# Minibinder variants against a Bacillus McjB-domain protein

A phenylalanine on one of the target's helices lay at the middle of the binding site, with methionines on one side and a tyrosine, threonines and a histidine nearby. The target was a Bacillus protein containing a microcin J25-processing McjB C-terminal domain, and the binder was a helical miniprotein of 64 residues. All structures and outcomes here were computed, and no binding was measured.

Target sequence: MKKRALVKNHEYFTTVHAFVRMMLLNYDFEEAYEKIAIHLFPLYASAKQRGAGLLDIDELHRNGEYLYSLDEDDHLVTSCVSIALTIQSILFSNGSDADLMIGVKKIDDKLFSHAWVQMENGKSIDPNHKNKNLKVLQTYKMSAYAERWVLSLV

Starting binder: MSKRERIKLELKAEIVRFVMAFKDTDDEEKKKLLKEAINVIAGLESHEADELLELLAKMREVLQ

This is the structural model for those sequences.
């Protein structure tokens, strides 16, 4: 069993990730994504109004690595989608409207798919470093899905 | 999914929103609620809707 390094704020990231996993397990992706975006929108709006402070990118990367490492200990379902969505959710709650990126490539006649986050400034957050040479199939933005919720109530 | 389970997930979503709002607090009362919320969301034990509502009520009261 590998020795696990201490990671600042790991309980916070693990808690958000647990919620994200619950949503992805109980709803299809589009519905889960919309519900998460709607529930977090008040935090996003508040952070934008306050001019919220900068997030530590290294902290996001290290916690992403920590979440990936949890698969080694207990066969828990930890996926690139759930981890990327967690990072996106934390960014959104702090006023950053990052993109969730879904990409693919073909390796030995098999499709490899991967998810990661791209910040508004163009920087990627991909803690397991698998986004190289992928064709981006879809992107998702939480602010766009929160707006769709308003329309669905009419 | 049952109506009961859907209600519990919606309550957990509300609790997570408060967790994210409180995460950097130095207020000891809010820290205690944050620890309770982390256990409810990330812990292994199941919680009933009444327990989730009680926690939300406490968290809403402190936010004022």
């Amino acid at each position: 069993m590998k020795k696990r390094a201490l990671v600042k704020n790991h309980e916070y990231f693990t808690t958000v990730h647990a919620f994200v996993r619950m949503m992805l397990l109980n709803y299809d992706f589009e519905e889960a994504y919309e519900k998460i975006a709607i529930h977090l929108f008040p935090l996003y709006a508040s952070a934008k109004q306050r001019g919220a402070g900068l997030l530590d990118i290294d902290e996001l990367h290290r916690n992403g690595e920590y979440l990936y490492s949890l698969d080694e200990d207990d066969h828990l379902v930890t996926s690139c989608v759930s981890i990327a969505l967690t990072i996106q959710s934390i960014l959104f709650s702090n006023g950053s409207d990052a993109d969730l990126m879904i990409g693919v490539k073909k390796i030995d006649d098999k499709l490899f798919s991967h998810a990661w986050v791209q910040m508004e400034n163009g920087k990627s957050i991909d803690p397991n470093h698998k986004n190289k040479n992928l064709k981006v199939l879809q992107t998702y933005k939480m602010s766009a899905y929160a707006e769709r919720w308003v329309l669905s109530l009419v | 999914m049952s109506k009961r389970e859907r209600i519990k997930l919606e309550l957990k979503a509300e609790i997570v929103r408060f967790v994210m709002a409180f995460k950097d607090t130095d207020d000891e009362e809010k820290k205690k609620l944050l620890k309770e919320a982390i256990n409810v969301i990330a812990g292994l034990e199941s919680h009933e809707a009444d327990e989730l509502l009680e926690l939300l009520a406490k968290m809403r009261e402190v936010l004022q």

At the start, the binder's first helix ran from the target's Asn26 and Tyr27, past its central Phe19 and His39, to its Tyr12. The second helix rested on the target's Thr15 and Phe19. Each variant was made from the best design so far, called the incumbent, and compared with it. All mutations were in the binder.

## 1. M1F

Grafting M1F onto the starting design left its predicted grip on the target about the same. Met1, in the binder's terminal loop, had lain against the target's Asn26 and Tyr27, whereas the stiffer phenylalanine kept only Asn26. Binder Lys35 gained a salt bridge to target Glu11, while binder Glu10 lost its bonds to target Lys35 and His39. These changes may have offset one another, and Met1 stayed.

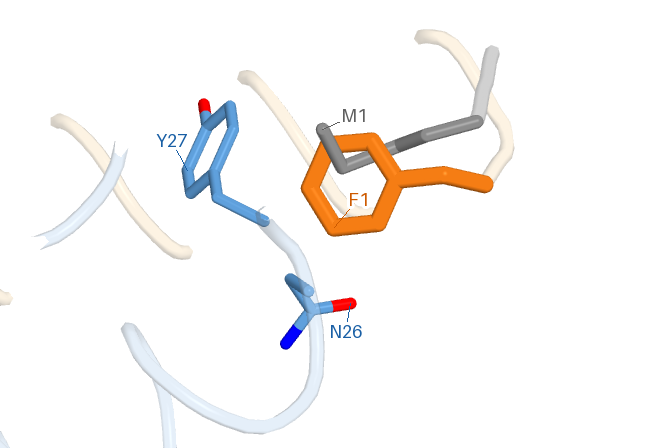
M1F beside the target's Asn26 and Tyr27, with the old side chain gray, the new one orange and target residues blue. The close-ups each come from a single predicted structure, whose polar contacts are dashed; the text goes by what most predictions agree on, which may be fewer bonds.

## 2. R6K

In predicted binding, the R6K variant was essentially unchanged. Arg6, on the first helix, had sat near the like charge of the target's Lys35, while the lysine only brushed the target's Tyr27. The swap kept the positive charge and added no firm contact, which may explain the small effect. It was not adopted.

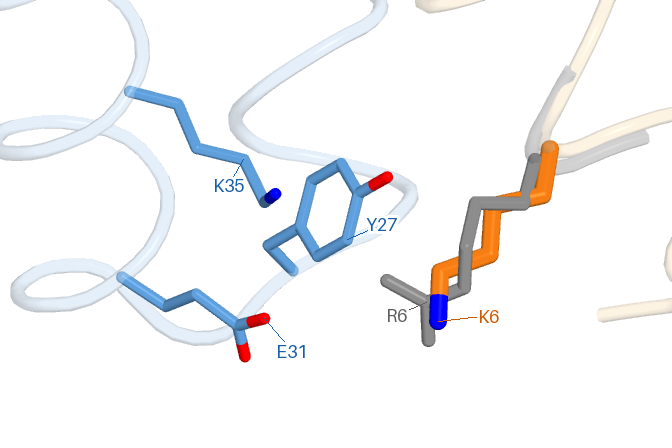
R6K with the target's Tyr27, Glu31 and Lys35.

## 3. I41H

In the modelled complex, the I41H variant bound far less favorably than the incumbent. Ile41, on the second helix, had packed against the target's Thr15 and Phe19. Histidine held only Thr15, and binder Glu10 lost its bonds to target Lys35 and His39. A flat, polar ring probably suited this nonpolar spot less well than a branched hydrocarbon. Ile41 was retained.

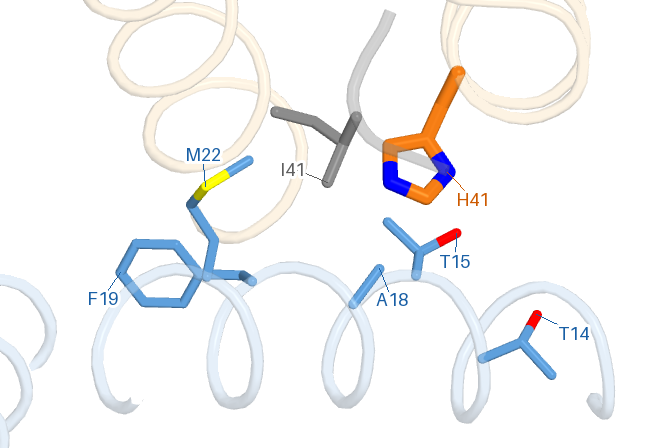
I41H among the target's Thr14, Thr15, Ala18, Phe19 and Met22.

## 4. A13M

The computed verdict on A13M was improved binding. Ala13, midway along the first helix, had touched the target's Phe19 and His39. Methionine kept both, reached the target's Met23 and formed a backbone hydrogen bond to His39. Its long, flexible, nonpolar side chain apparently filled space that alanine had left empty. That seemed to outweigh small losses elsewhere, including binder Glu10's hydrogen bond to His39. This variant became the incumbent.

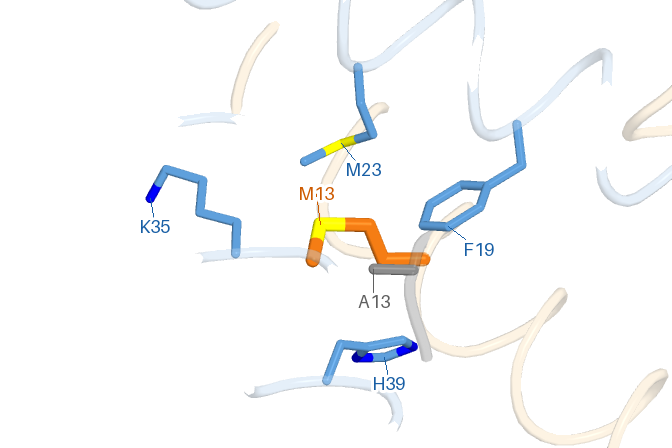
A13M with the target's Phe19, Met23, Lys35 and His39.

## 5. E10S/M13R/E14K

Taken together, E10S/M13R/E14K amounted to a large predicted loss for binding. No reliable pose emerged, so the new contacts were unknown. In the incumbent, Glu10 and Glu14 had only grazed the target, while Met13 nestled against its Phe19, Met23 and His39. The mutations removed negative charge and added positive charge along a helix facing target Lys35. Repulsion or the burial of arginine could have been responsible, but no mutation was isolated and none was kept.

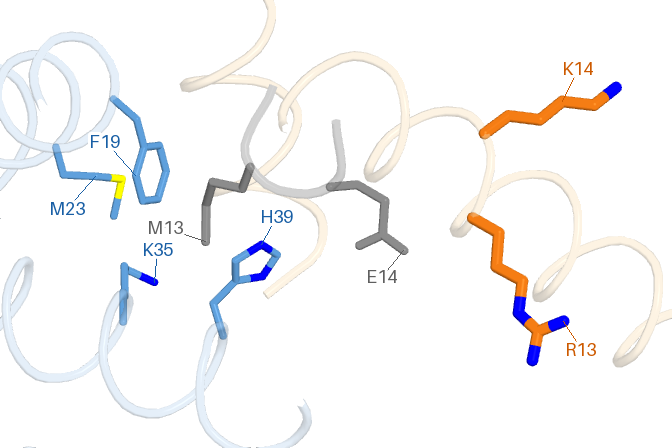
M13R and E14K laid onto the earlier design's pose, near the target's Phe19, Met23, Lys35 and His39.

## 6. L9I/K35R/I41N

Introducing L9I/K35R/I41N loosened the incumbent's predicted grip on the target. On the first helix, Leu9 had contacted the target's Met23, Asn26 and Tyr27, whereas isoleucine met Met22 and Asn26. On the second, Arg35 preserved lysine's salt bridge to target Glu11. The small, polar Asn41 only skimmed target Thr15 and Ala18, and binder Ile38 also lost Thr15. Thinner packing was a plausible cause, though the blame could not be divided. The variant was dropped.

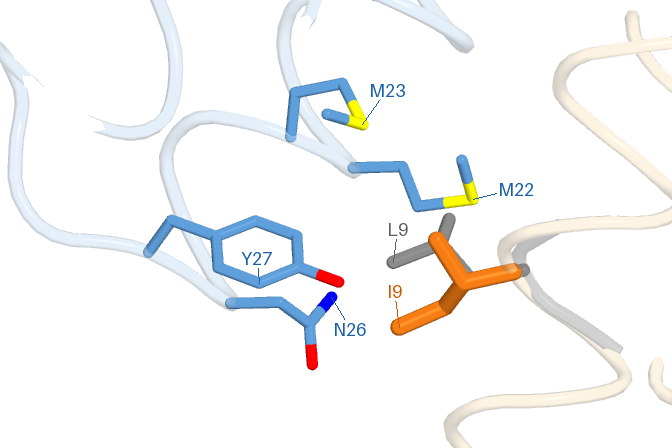
L9I with the target's Met22, Met23, Asn26 and Tyr27.

## 7. G43N

As for binding, the G43N variant was predicted to be severely impaired. Neither residue made a lasting contact with the target, so the interface offered no explanation. Gly43 sat in the loop after the second helix, where glycine's backbone freedom may have mattered to the binder's own shape. It stayed in place.

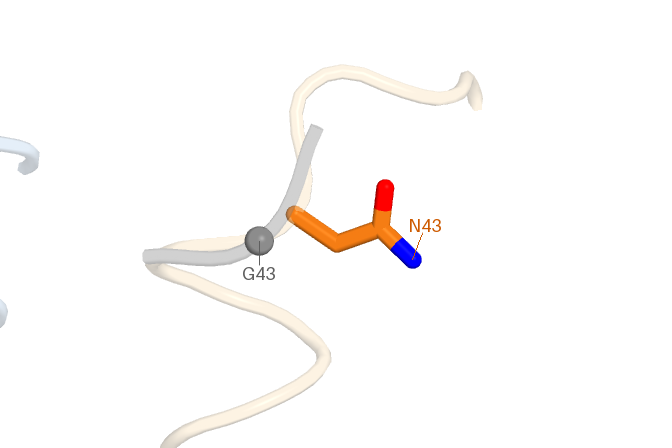
G43N, with no target residue close enough to be drawn.

## 8. M13F/K35N/I38K

When modelled with the target, the M13F/K35N/I38K variant bound less favorably than the incumbent. Phe13 kept methionine's packing partners and added target Lys35 and Ile36, but lost the backbone hydrogen bond to His39. Binder Asn35 gave up the salt bridge to target Glu11. Lys38 spread across target Thr14, Thr15 and Ala18, where isoleucine had touched Thr15.

The pose also shifted, and binder Met1 and Leu9 came away from target Asn26. Wider local packing apparently did not make up for the losses, and the variant was set aside.

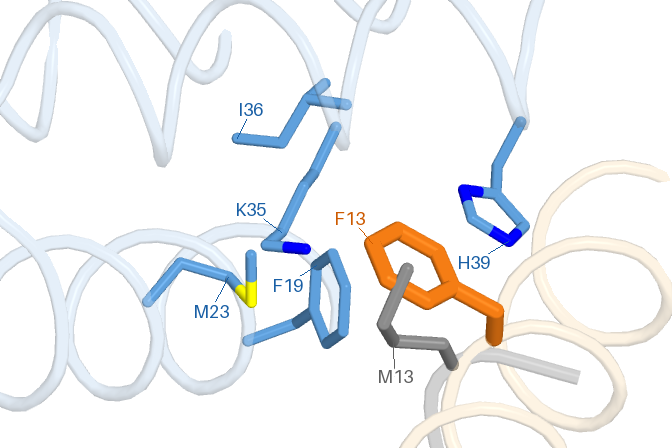
M13F with the target's Phe19, Met23, Lys35, Ile36 and His39.

## 9. A21I/K23Q/I38D

The prediction for A21I/K23Q/I38D was greatly reduced binding, with no dependable pose. Previously, Ala21 had just reached the target's Leu43, the loop residue Lys23 had leaned on its Tyr12, and Ile38 had covered its Thr15. Aspartate at position 38 would have replaced nonpolar packing with a negative charge not far from target Glu11. That was one possible cause among the mutations, none of which was carried forward.

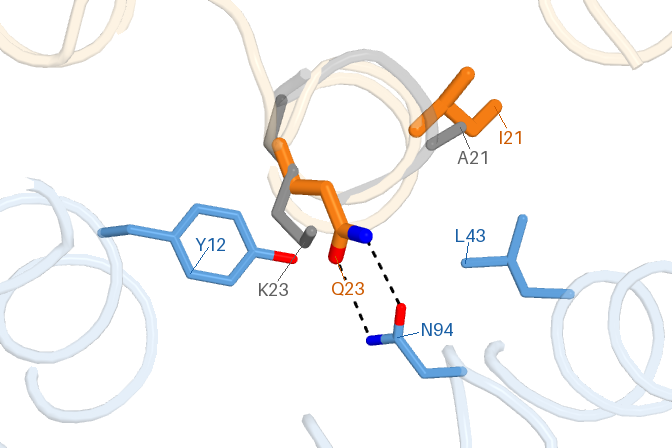
K23Q and A21I near the target's Tyr12, Leu43 and Asn94.

## 10. V16L

On balance, V16L made little difference to predicted binding. The binder's Val16, on the first helix, had packed against the target's Phe19, and leucine kept that contact while reaching the target's own Val16. Some packing appeared elsewhere too, including binder Met20 on target Leu43. The site seemed to have room for a slightly larger aliphatic group without rewarding it, so valine remained.

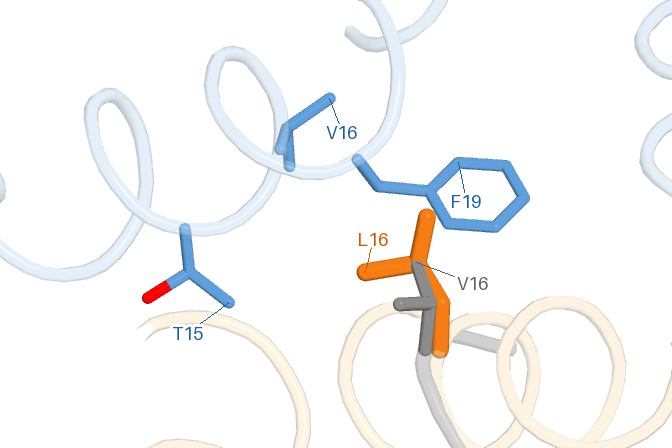
V16L with the target's Thr15, Val16 and Phe19.

## 11. K23F

Placing K23F on the incumbent sharply weakened its predicted hold on the target. Lys23, in the loop after the first helix, had rested on the target's Tyr12. Phenylalanine might have been expected to pair with that ring, but the variant had no trustworthy pose, and there were no contacts to explain the result. It was discarded.

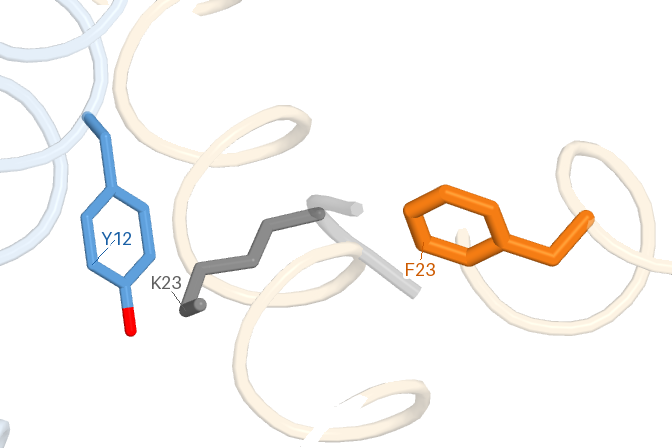
K23F laid onto the earlier design's pose, beside the target's Tyr12.

## 12. K12P

In terms of computed binding, the K12P variant was badly impaired and had no reliable pose. Lys12 had lain against the target's Met22 from the middle of the first helix. Proline lacks the backbone NH needed for helical hydrogen bonding, so it probably distorted the helix that carried most of the interface. The mutation was rejected.

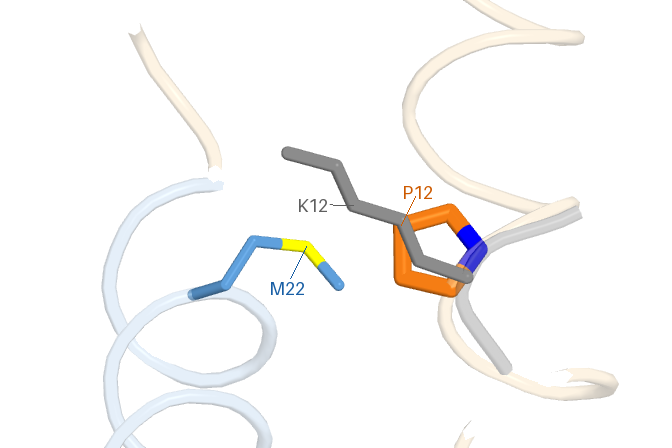
K12P beside the target's Met22.

## 13. K12E

In the predicted complex, the K12E variant bound much less favorably than the incumbent. Glutamate still packed on the target's Met22, so the contacts did not account for the drop. Its shorter nonpolar stem may have brought a charge too close to the methionine, or the charge reversal may have upset the binder itself. The incumbent stood.

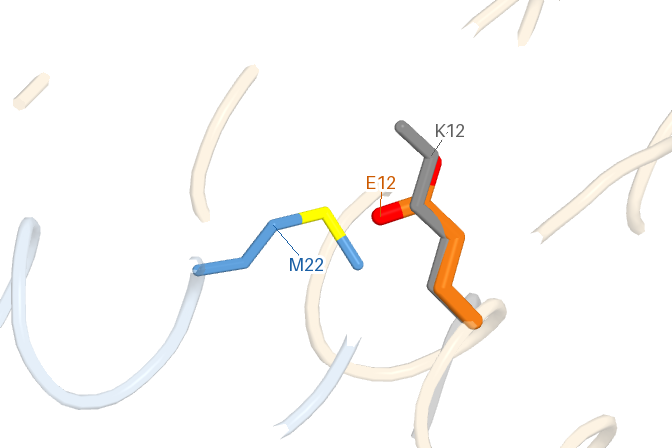
K12E beside the target's Met22.

## 14. K23W

The modelled verdict on K23W was better binding. Where lysine had touched only the target's Tyr12, tryptophan covered both Tyr12 and Glu11, and binder Ile38 also came against Glu11. Since phenylalanine had fared so poorly here, aromatic character alone could not be the reason. The indole's broader surface, or its polar NH, may have suited this partly polar edge of the site. Trp23 joined Met13 in the new incumbent.

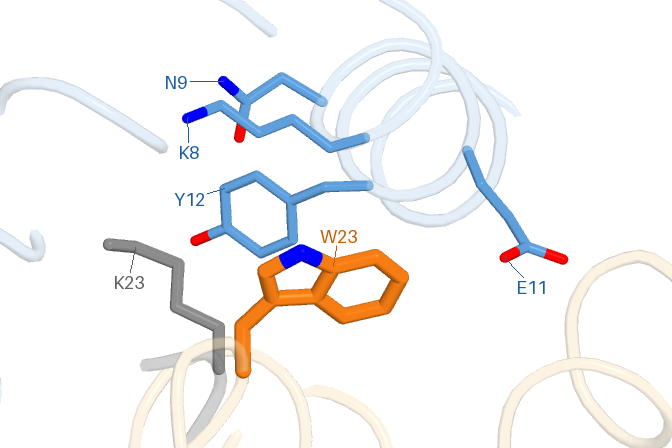
K23W with the target's Lys8, Asn9, Glu11 and Tyr12.

## 15. K12I/K35R/A42H

Considered as a set, K12I/K35R/A42H was a predicted gain for binding. Ile12 met the target's Met22 as lysine had, but with an uncharged side chain. Binder Arg35 formed a salt bridge to target Glu11, which lysine had not held steadily in the incumbent. At the end of the second helix, Ala42 had only grazed target Thr15 and Ala18, whereas histidine packed on Thr14 and hydrogen-bonded to Thr15.

Binder Leu44 also reached target Met22, though some packing was lost, including binder Ile41 on target Phe19. Each mutation made chemical sense, but none could be credited alone, and K35R had also appeared in a losing variant. All three passed into the new incumbent.

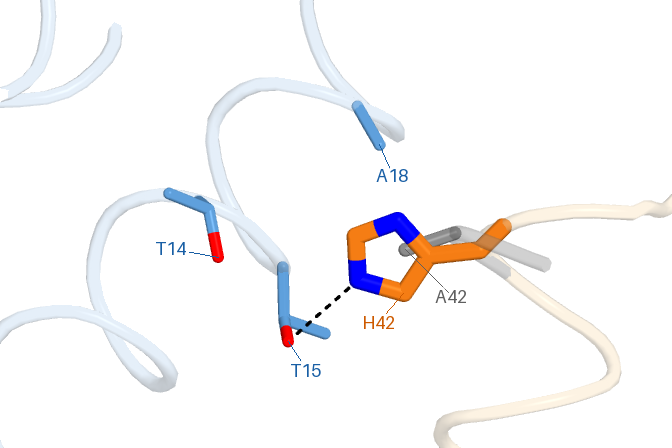
A42H with the target's Thr14, Thr15 and Ala18.

## 16. M1H

Adding M1H to the incumbent left its expected grip on the target much as it was. Histidine gave up methionine's contacts with the target's Asn26 and Tyr27. Binder Arg6 took over both and hydrogen-bonded to the backbone of Asn26, which may have compensated. As with M1F, the terminal residue seemed to matter little, and Met1 was kept.

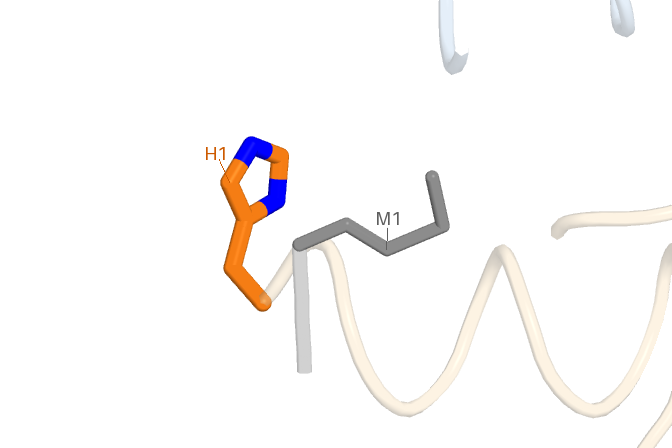
M1H with the old binder laid onto the new pose and no target residue close enough to be drawn.

## 17. M13K/W23N/H42K

With respect to predicted binding, the M13K/W23N/H42K variant was impaired. Lys13 still lay against the target's Phe19, Met23 and His39, but brought a positive charge near target Lys35, which lost its salt bridge to binder Glu10. Asn23 kept target Tyr12 but lacked tryptophan's contact with Glu11. Lys42 held neither of histidine's threonine partners. Any of these changes could have contributed, and the incumbent stayed.

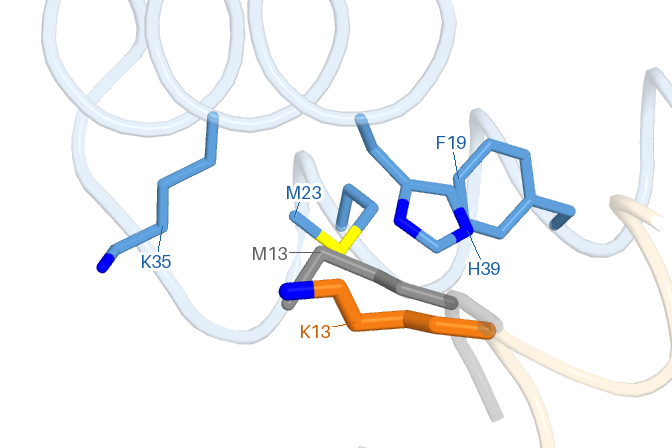
M13K with the target's Phe19, Met23, Lys35 and His39.

## 18. V16I/M20E/I38A

In the computed complex, the V16I/M20E/I38A variant bound far less favorably than the incumbent and had no credible pose. Binder Met20 had filled a hydrophobic patch formed by the target's Tyr12, Val16, Leu40, Leu43 and Ile90, where a glutamate would be costly to bury. Alanine would also have reduced Ile38's cover of target Thr15, while V16I was a mild change next to target Phe19. M20E was the likeliest cause, but it was never tested alone. The variant was not kept.

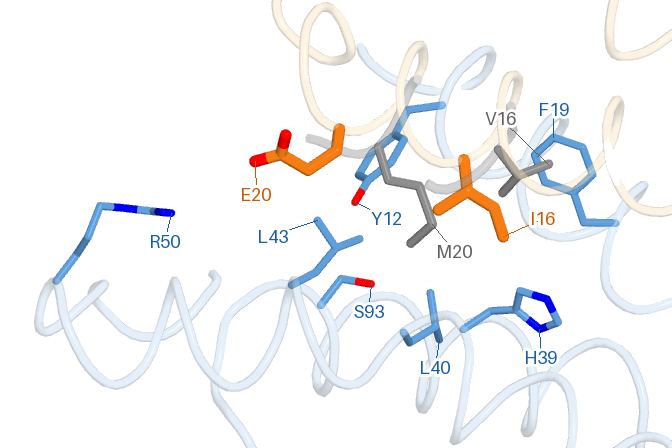
M20E and V16I near the target's Tyr12, Phe19, His39, Leu40 and Leu43.

## The final design

The best design was variant 15, which carried K12I/A13M/K23W/K35R/A42H. It had a confidently modelled interface and was predicted to bind far better than the starting design.

Final binder: MSKRERIKLELIMEIVRFVMAFWDTDDEEKKKLLREAINVIHGLESHEADELLELLAKMREVLQ

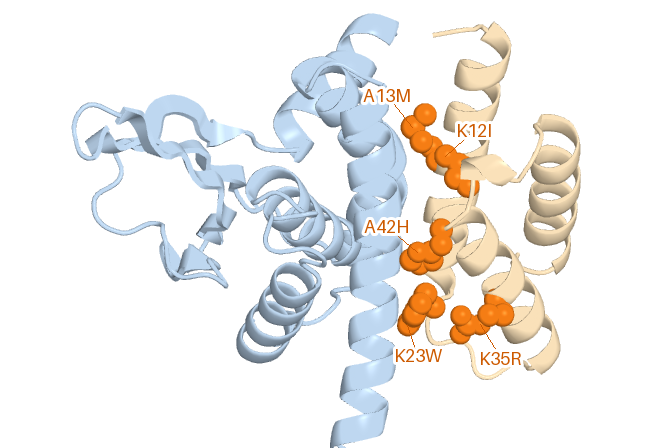
The final complex, with the target pale blue, the binder pale orange and the side chains that differ from the start shown as orange spheres.

## What the predictions favored

The predictions favored a nonpolar stripe along the binder's first helix. Leu9 and Ile12 covered target Met22, Met13 reached target Phe19, Met23 and His39, valine or leucine at position 16 met Phe19, and Met20 filled the patch around target Leu40 and Ile90. Binder Glu10 and Arg17 flanked this stripe with a salt bridge to target Lys35 and a hydrogen bond to the backbone of target His39.

Beyond that helix, they favored tryptophan at position 23 against target Glu11 and Tyr12, and isoleucines at 38 and 41 over target Thr15. Binder Arg35, paired with target Glu11, and His42, bonded to target Thr15, were supported only as a set with Ile12. Met13 and Trp23 were the only gains shown singly, while positions 1 and 6 tolerated the changes tried.

The clearest things to avoid were proline or glutamate at binder position 12, phenylalanine at 23, histidine at 41 and asparagine in place of Gly43. Charged residues at 13, 20 or 38 also accompanied weaker predicted binding, although always alongside other mutations.